The surface that this nanobody covered lay on a C-type lectin domain-containing protein from the beetle Callosobruchus maculatus. It comprised one face of a helix near the start of the target chain and a neighbouring, extended stretch near its end. Every structure and change in binding described here was predicted by a computational model, and none was observed in an experiment.

Target sequence: MKLVSIESLEKSELLVAGLTQFLGDSQSMKFWTSGKRYGNTWIWDSTGYPARYTNWGPGQPSKKGRKKTCIEAVLNITAETLKWNNMDCSVANYFICESPVHSQVHYVEP

Starting nanobody sequence: QVQLQESGGGLVQAGGSLRLSCAGSGRTSSILVSAWFRQAPGKEREFVSSIKSRDGKTVYRDSVKGRFTIARDNAANAVYLQMNSLKPEDTAVYYCAAFSRDFGVLYWGQGTQVTVSS

Residues are numbered sequentially along each chain, not by an antibody convention. Substitutions were always made in the binder, and each round was compared with the parent sequence, the best design up to that point.

The first round made L32I in CDR1. The leucine had rested against G18, Q21 and F22 of the target helix, with a backbone hydrogen bond to Q21. According to the model, the substitution likely diminished binding, and it was dropped. The variant could not be placed reliably on the target. Isoleucine branches closer to the backbone than leucine, and its greasy bulk may have fitted the helix less well.

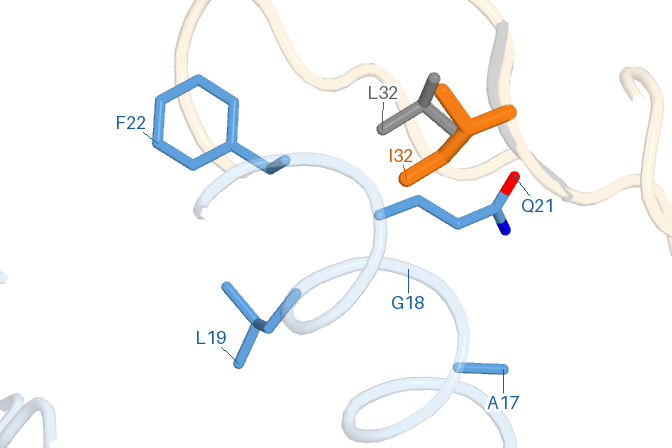
L32I, overlaid on the parent's pose near target G18, Q21 and F22, with the old side chain gray, the new one orange and target residues blue. These views use one predicted model apiece and draw its polar contacts as dashes; the description keeps to bonds found in a majority of the models.

The second round paired F103V with L106Y in CDR3. F103 had only grazed target F95, whereas L106 lay against target E98 and joined its backbone to those of C97 and S99 by hydrogen bonds. The pair was of interest because it impaired predicted binding. No dependable pose emerged, the loss could not be assigned to either substitution, and neither was kept.

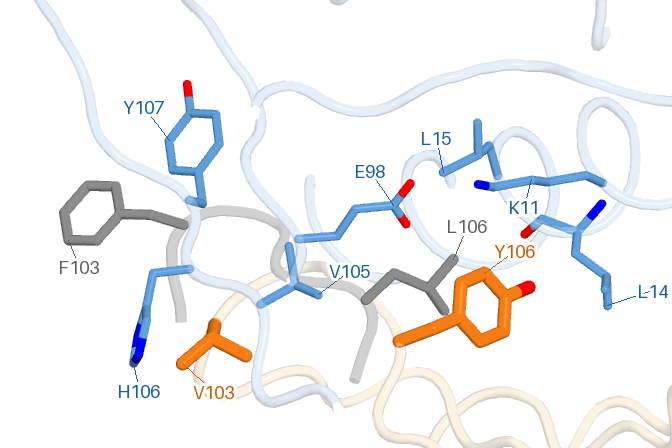
F103V and L106Y, shown with target K11, L14, L15 and E98.

The third round changed that same leucine, the neighbour of target C97, E98 and S99, by itself. In the L106F variant, the binder's modelled hold on the target was weaker, so the leucine stayed. The model settled on no clear arrangement. Phenylalanine can form the same backbone bonds, which suggested that its rigid ring was a poor fit beside them.

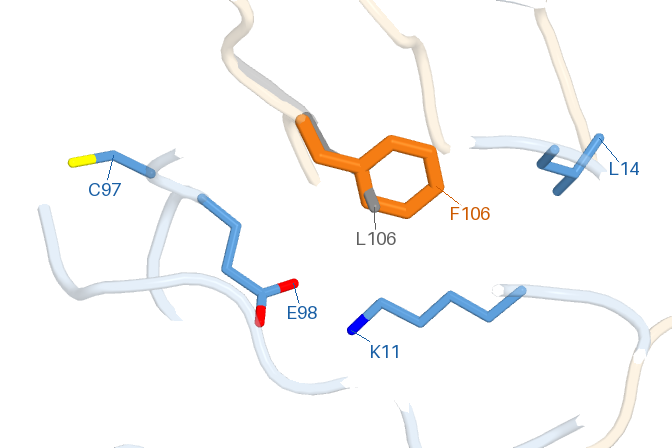
L106F, shown with target K11, L14, C97 and E98.

The fourth round combined V33A in CDR1 with K52S in CDR2. On the target helix, the valine had touched L14 and A17, and the lysine A17 and Q21. By the model's account, the combination likely reduced binding, and it was set aside. Its pose was uncertain. Shortening both side chains may have left the region around target A17 poorly covered, though their separate effects were unknown.

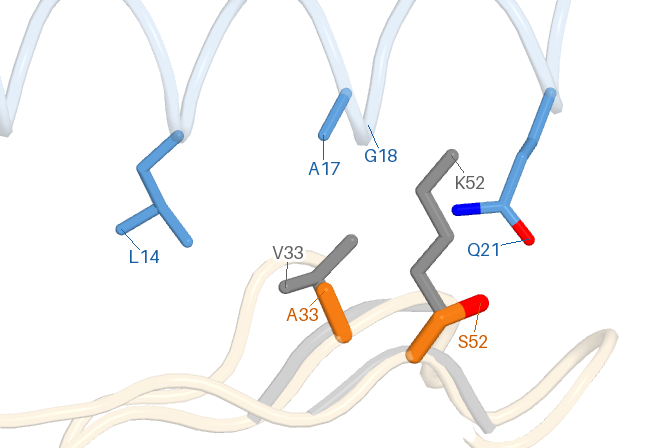
V33A and K52S, overlaid on the parent's pose near target L14, A17 and Q21.

In the fifth round, V33H replaced the valine that met target L14 and A17. It merited attention because it lowered computed binding, and the parent sequence stood. No trustworthy complex was obtained. A polar ring was probably ill suited to a patch made of leucine and alanine.

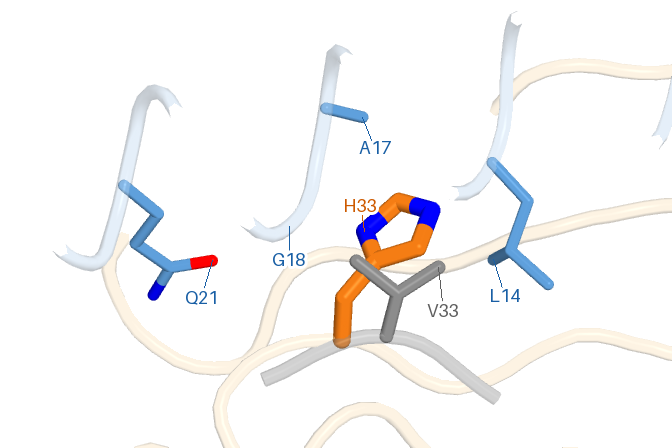
V33H, shown with target L14, A17, G18 and Q21.

The sixth round made R54S in CDR2, where the arginine had just brushed target Q21. The variant's predicted grip was essentially unchanged, and the arginine was retained. The serine formed a hydrogen bond to Q21, while binder A35 lost touch with target L14. A bond at the rim of an interface often gains little, since water can satisfy the same groups.

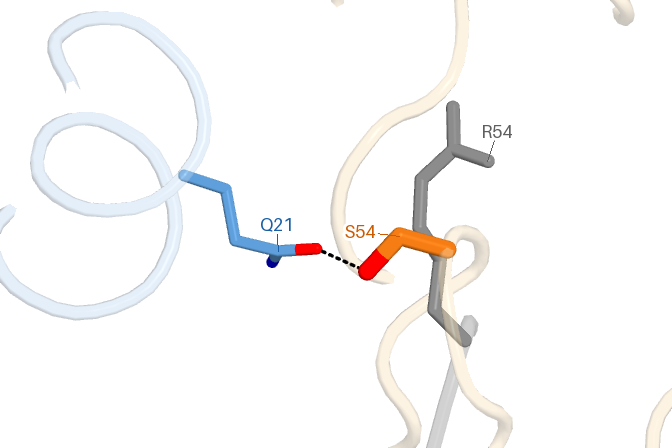
R54S, shown with target Q21.

The seventh round made F99H in CDR3. The phenylalanine had lain across L15, G18 and L19 of the target. The model indicated that binding was likely diminished, and the substitution was discarded. It gave no convincing pose. Glycine leaves a hollow on a helix, here bordered by leucines, and burying histidine's nitrogens in it would probably have cost them their water without supplying new partners.

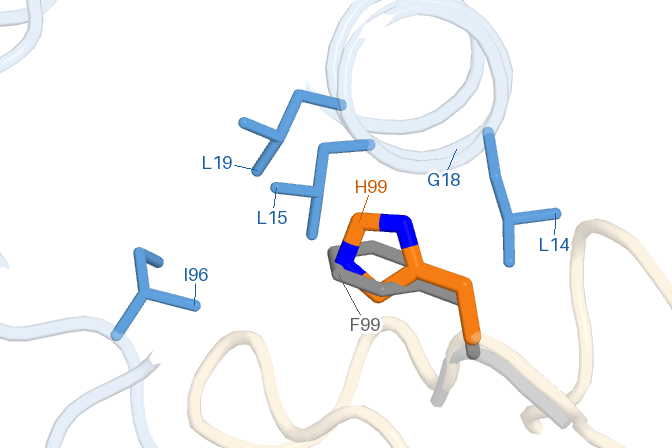
F99H, shown with target L15, G18 and L19.

The eighth round made R101I, at a CDR3 position that leaned on target F22. This was worth examining because it improved predicted binding, and it entered the parent sequence. The isoleucine kept the contact with F22. Binder F99 now reached target I96 and binder V105 reached target C97, although binder L32 eased away from target Q21, and binder V33 and A35 from target L14. A compact, uncharged side chain may have let CDR3 settle closer to this hydrophobic surface.

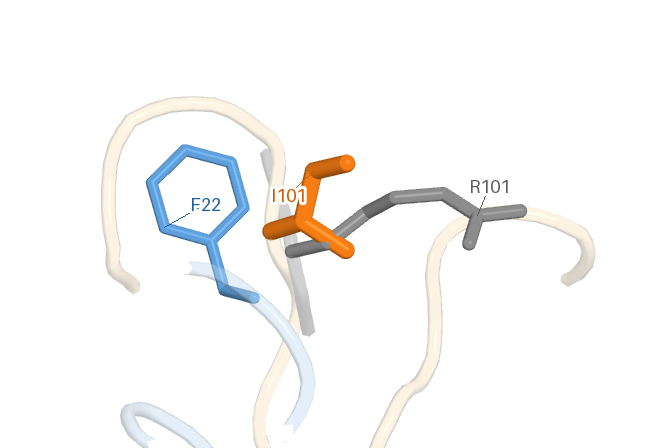
R101I, shown with target F22.

The ninth round made G104L in CDR3. The glycine had contributed only a hydrogen bond between its backbone and that of target C97. In this variant the modelled hold was much stronger, and it became the parent sequence. The leucine preserved the bond and added packing against target I96, while binder L32 regained target Q21 and binder F99 met target L14. The side chain probably filled a hydrophobic space that glycine had left empty, and it may also have steadied the loop.

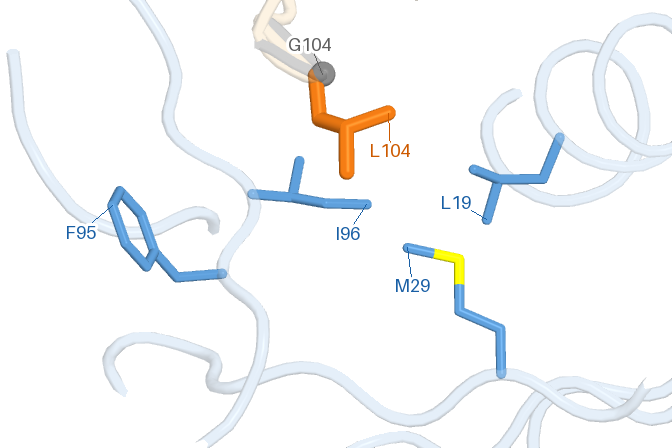
G104L, shown with target L19, M29, F95 and I96.

The tenth round brought together L32S and V33I. In the parent, L32 touched target Q21 and F22 and had its backbone bond to Q21, while V33 touched target A17. From what the model said, the pair likely enhanced binding greatly, and both were carried forward. S32 sat against target G18 and hydrogen-bonded to its backbone, and I33 covered target L14 and G18. Binder A35 returned to target L14 as F99 left it, and binder L104 shifted from target I96 to M29. A small polar residue beside a larger hydrophobic one seemed to match the helix better, but the gain could not be divided between them.

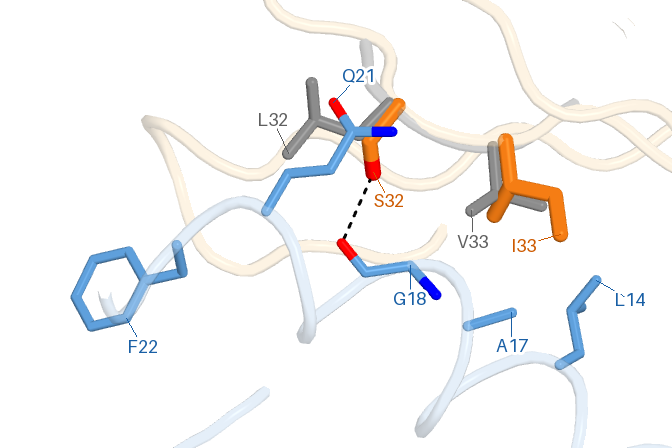
L32S and V33I, shown with target L14, A17, G18, Q21 and F22.

The eleventh round made L106A, at the leucine that lay on target E98 and paired with the backbone of C97 and S99. It deserved notice because it severely impaired predicted binding, and it was not adopted. The variant lacked a reliable pose. Since phenylalanine had also fared poorly here, the backbone pairing appeared to depend on a side chain of about leucine's size and shape.

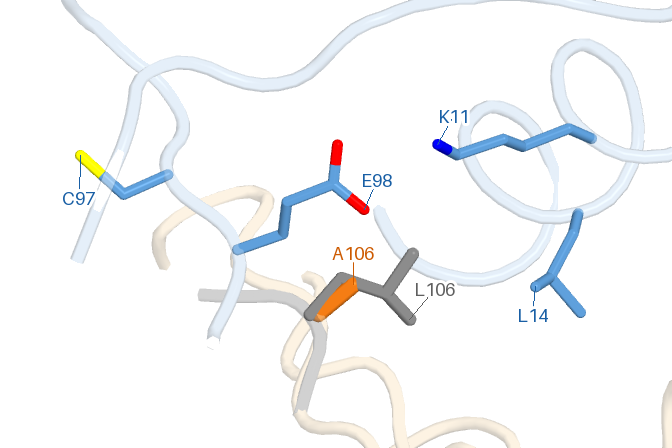
L106A, overlaid on the parent's pose near target K11, L14, C97 and E98.

The twelfth round combined S32N with F99Y. The serine had been bonded to the backbone of target G18, and the phenylalanine had contacted target L15, G18, L19 and I96. The variant's computed hold was far weaker, and the parent was kept. The model could not position it with confidence. Both substitutions added polar bulk near G18, and either or both could have been responsible.

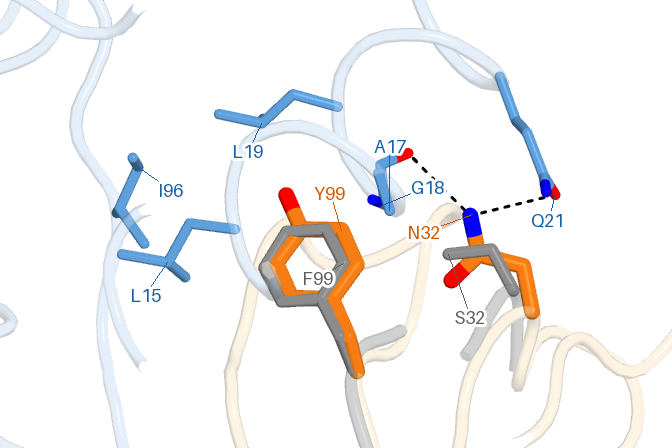
S32N and F99Y, shown with target L15, G18, L19, Q21 and I96.

The thirteenth round made I33T and F99L. The isoleucine had covered target L14 and G18, and the phenylalanine had stretched from the helix to target I96. The model suggested that binding likely fell sharply, so neither was retained. T33 still touched L14 and formed a hydrogen bond to the G18 backbone, while L99 kept L15, G18 and L19 but fell short of I96. Binder I101 exchanged target L19 for Q21, binder L104 picked up target F22, and binder A35 lost target L14. The new contacts apparently did not repay the hydrophobic bulk removed by the two substitutions together.

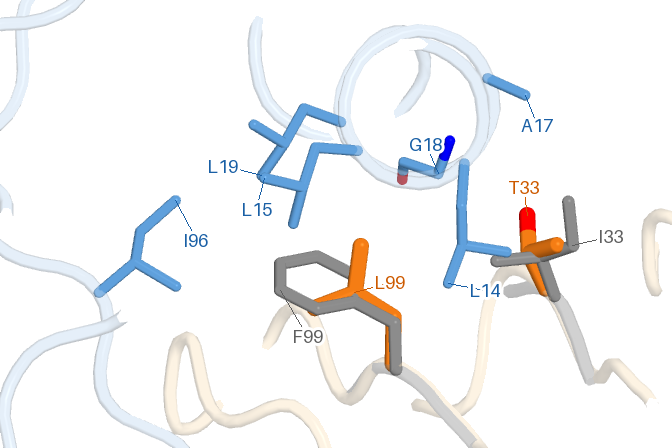
I33T and F99L, shown with target L14, L15, G18, L19 and I96.

The fourteenth round made L104F, where the leucine touched target M29 and kept the backbone bond to C97. It was instructive because it hardly moved predicted binding, and the leucine remained. The ring maintained the bond and spread over target L19, F31, Y94 and I96, but no longer met M29, and binder F99 lost target I96. The site seemed to have room for either hydrophobic residue, with the larger partly taking over from its neighbour.

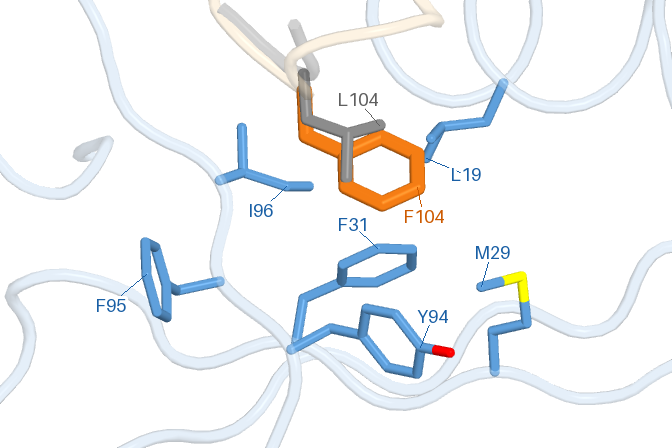
L104F, shown with target L19, M29, F31, Y94 and I96.

The fifteenth round made F99Y alone, in place of the ring that touched target L15, G18, L19 and I96. In this variant the predicted hold was much weaker, and phenylalanine was kept. Tyrosine stayed on the helix but lost I96; binder L104 left target M29, and binder L106 gained target L14. The added hydroxyl probably found neither room nor a partner, consistent with the earlier result for histidine. This substitution could by itself have accounted for the loss seen alongside S32N, leaving the effect of asparagine unresolved.

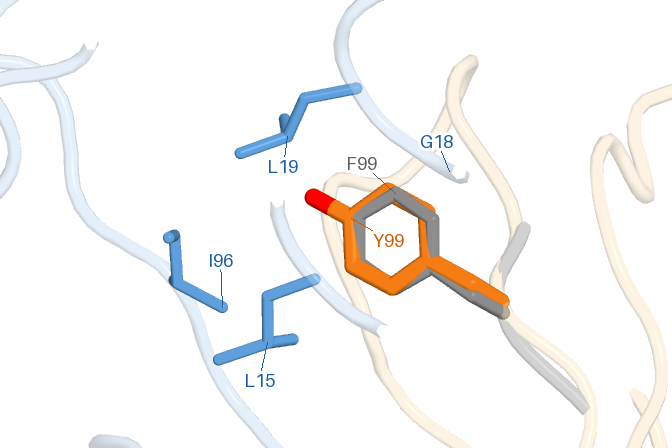
F99Y, shown with target L15, G18, L19 and I96.

The sixteenth round made S32T, at the serine that nestled against target G18 and bonded to its backbone. According to the model, it likely had no appreciable effect on binding, and the serine stayed. Threonine kept both interactions and also touched target F22. Its extra methyl group was apparently tolerated while the hydroxyl remained.

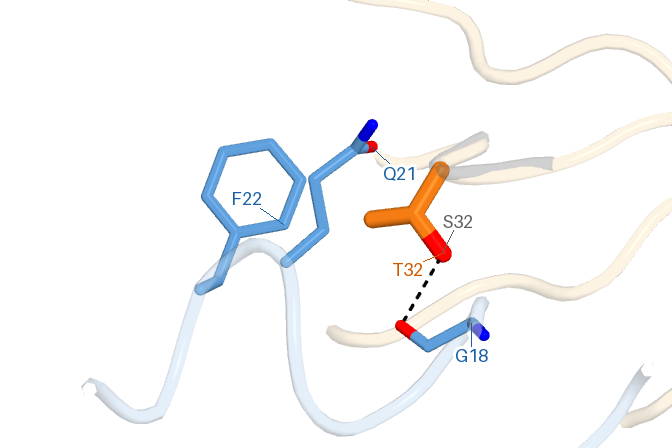
S32T, shown with target G18, Q21 and F22.

The seventeenth round made S32I, replacing the same partner of target G18. It repaid study because it greatly impaired modelled binding, and it was not taken up. Isoleucine touched G18 and made a backbone bond to target Q21, but the hydrogen bond to G18 was gone. Binder F99 lost target L15, binder I101 lost target L19, and binder L104 moved from target M29 to I96. Because threonine is also branched near the backbone, the likelier causes were the missing hydroxyl and the greater bulk.

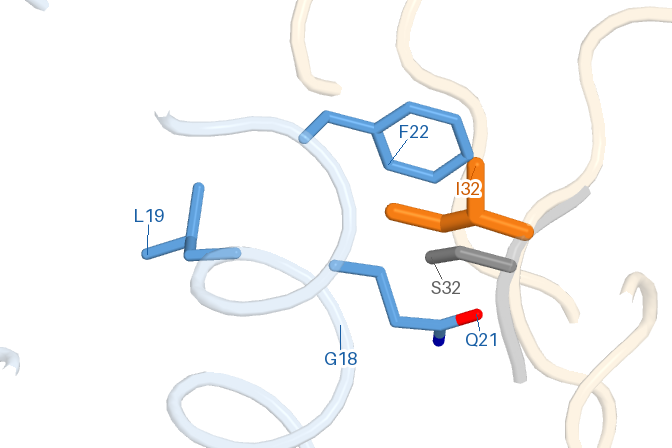
S32I, shown with target G18, L19, Q21 and F22.

The best design overall was the one reached in the tenth round, carrying L32S, V33I, R101I and G104L. It had a confidently modelled interface and was predicted to bind far better than the starting nanobody.

Final nanobody sequence: QVQLQESGGGLVQAGGSLRLSCAGSGRTSSISISAWFRQAPGKEREFVSSIKSRDGKTVYRDSVKGRFTIARDNAANAVYLQMNSLKPEDTAVYYCAAFSIDFLVLYWGQGTQVTVSS

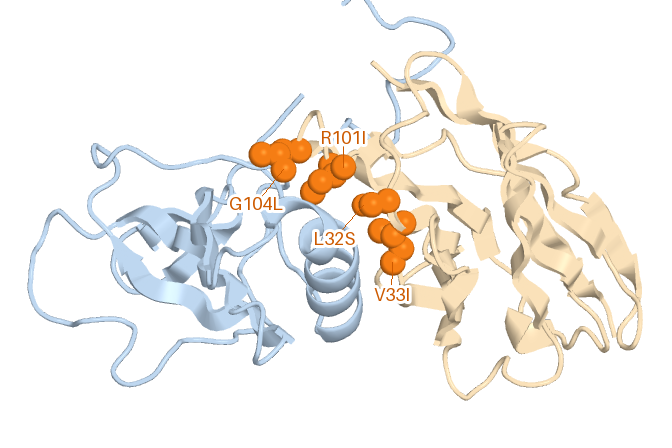
The whole final complex, with the target pale blue, the binder pale orange and the side chains that differ from the start as orange spheres.

Taken together, the predictions favored close hydrophobic cover of the target helix, joined to backbone pairing with target C97 and S99. Binder position 99 was best served by phenylalanine, spanning target L15, G18, L19 and I96. Isoleucine suited position 101, over target L19 and F22, and either leucine or phenylalanine suited position 104. Position 106 favored leucine over both a smaller and an aromatic side chain. In CDR1, the model preferred serine or threonine at 32, bonded to the backbone of target G18, next to an aliphatic residue at 33, isoleucine in the best design, against target L14.

Framework contacts completed the modelled interface but were never varied: binder F37 lay on target K11 and L14, binder F47 on target E10, and binder W108 hydrogen-bonded to target E98 and S99, while binder E44 formed a salt bridge with target R52. The predictions argued against polar rings at binder positions 33 and 99, isoleucine at 32, and a bare glycine at 104, and they gave no clear reward for an added hydrogen bond from position 54 to target Q21.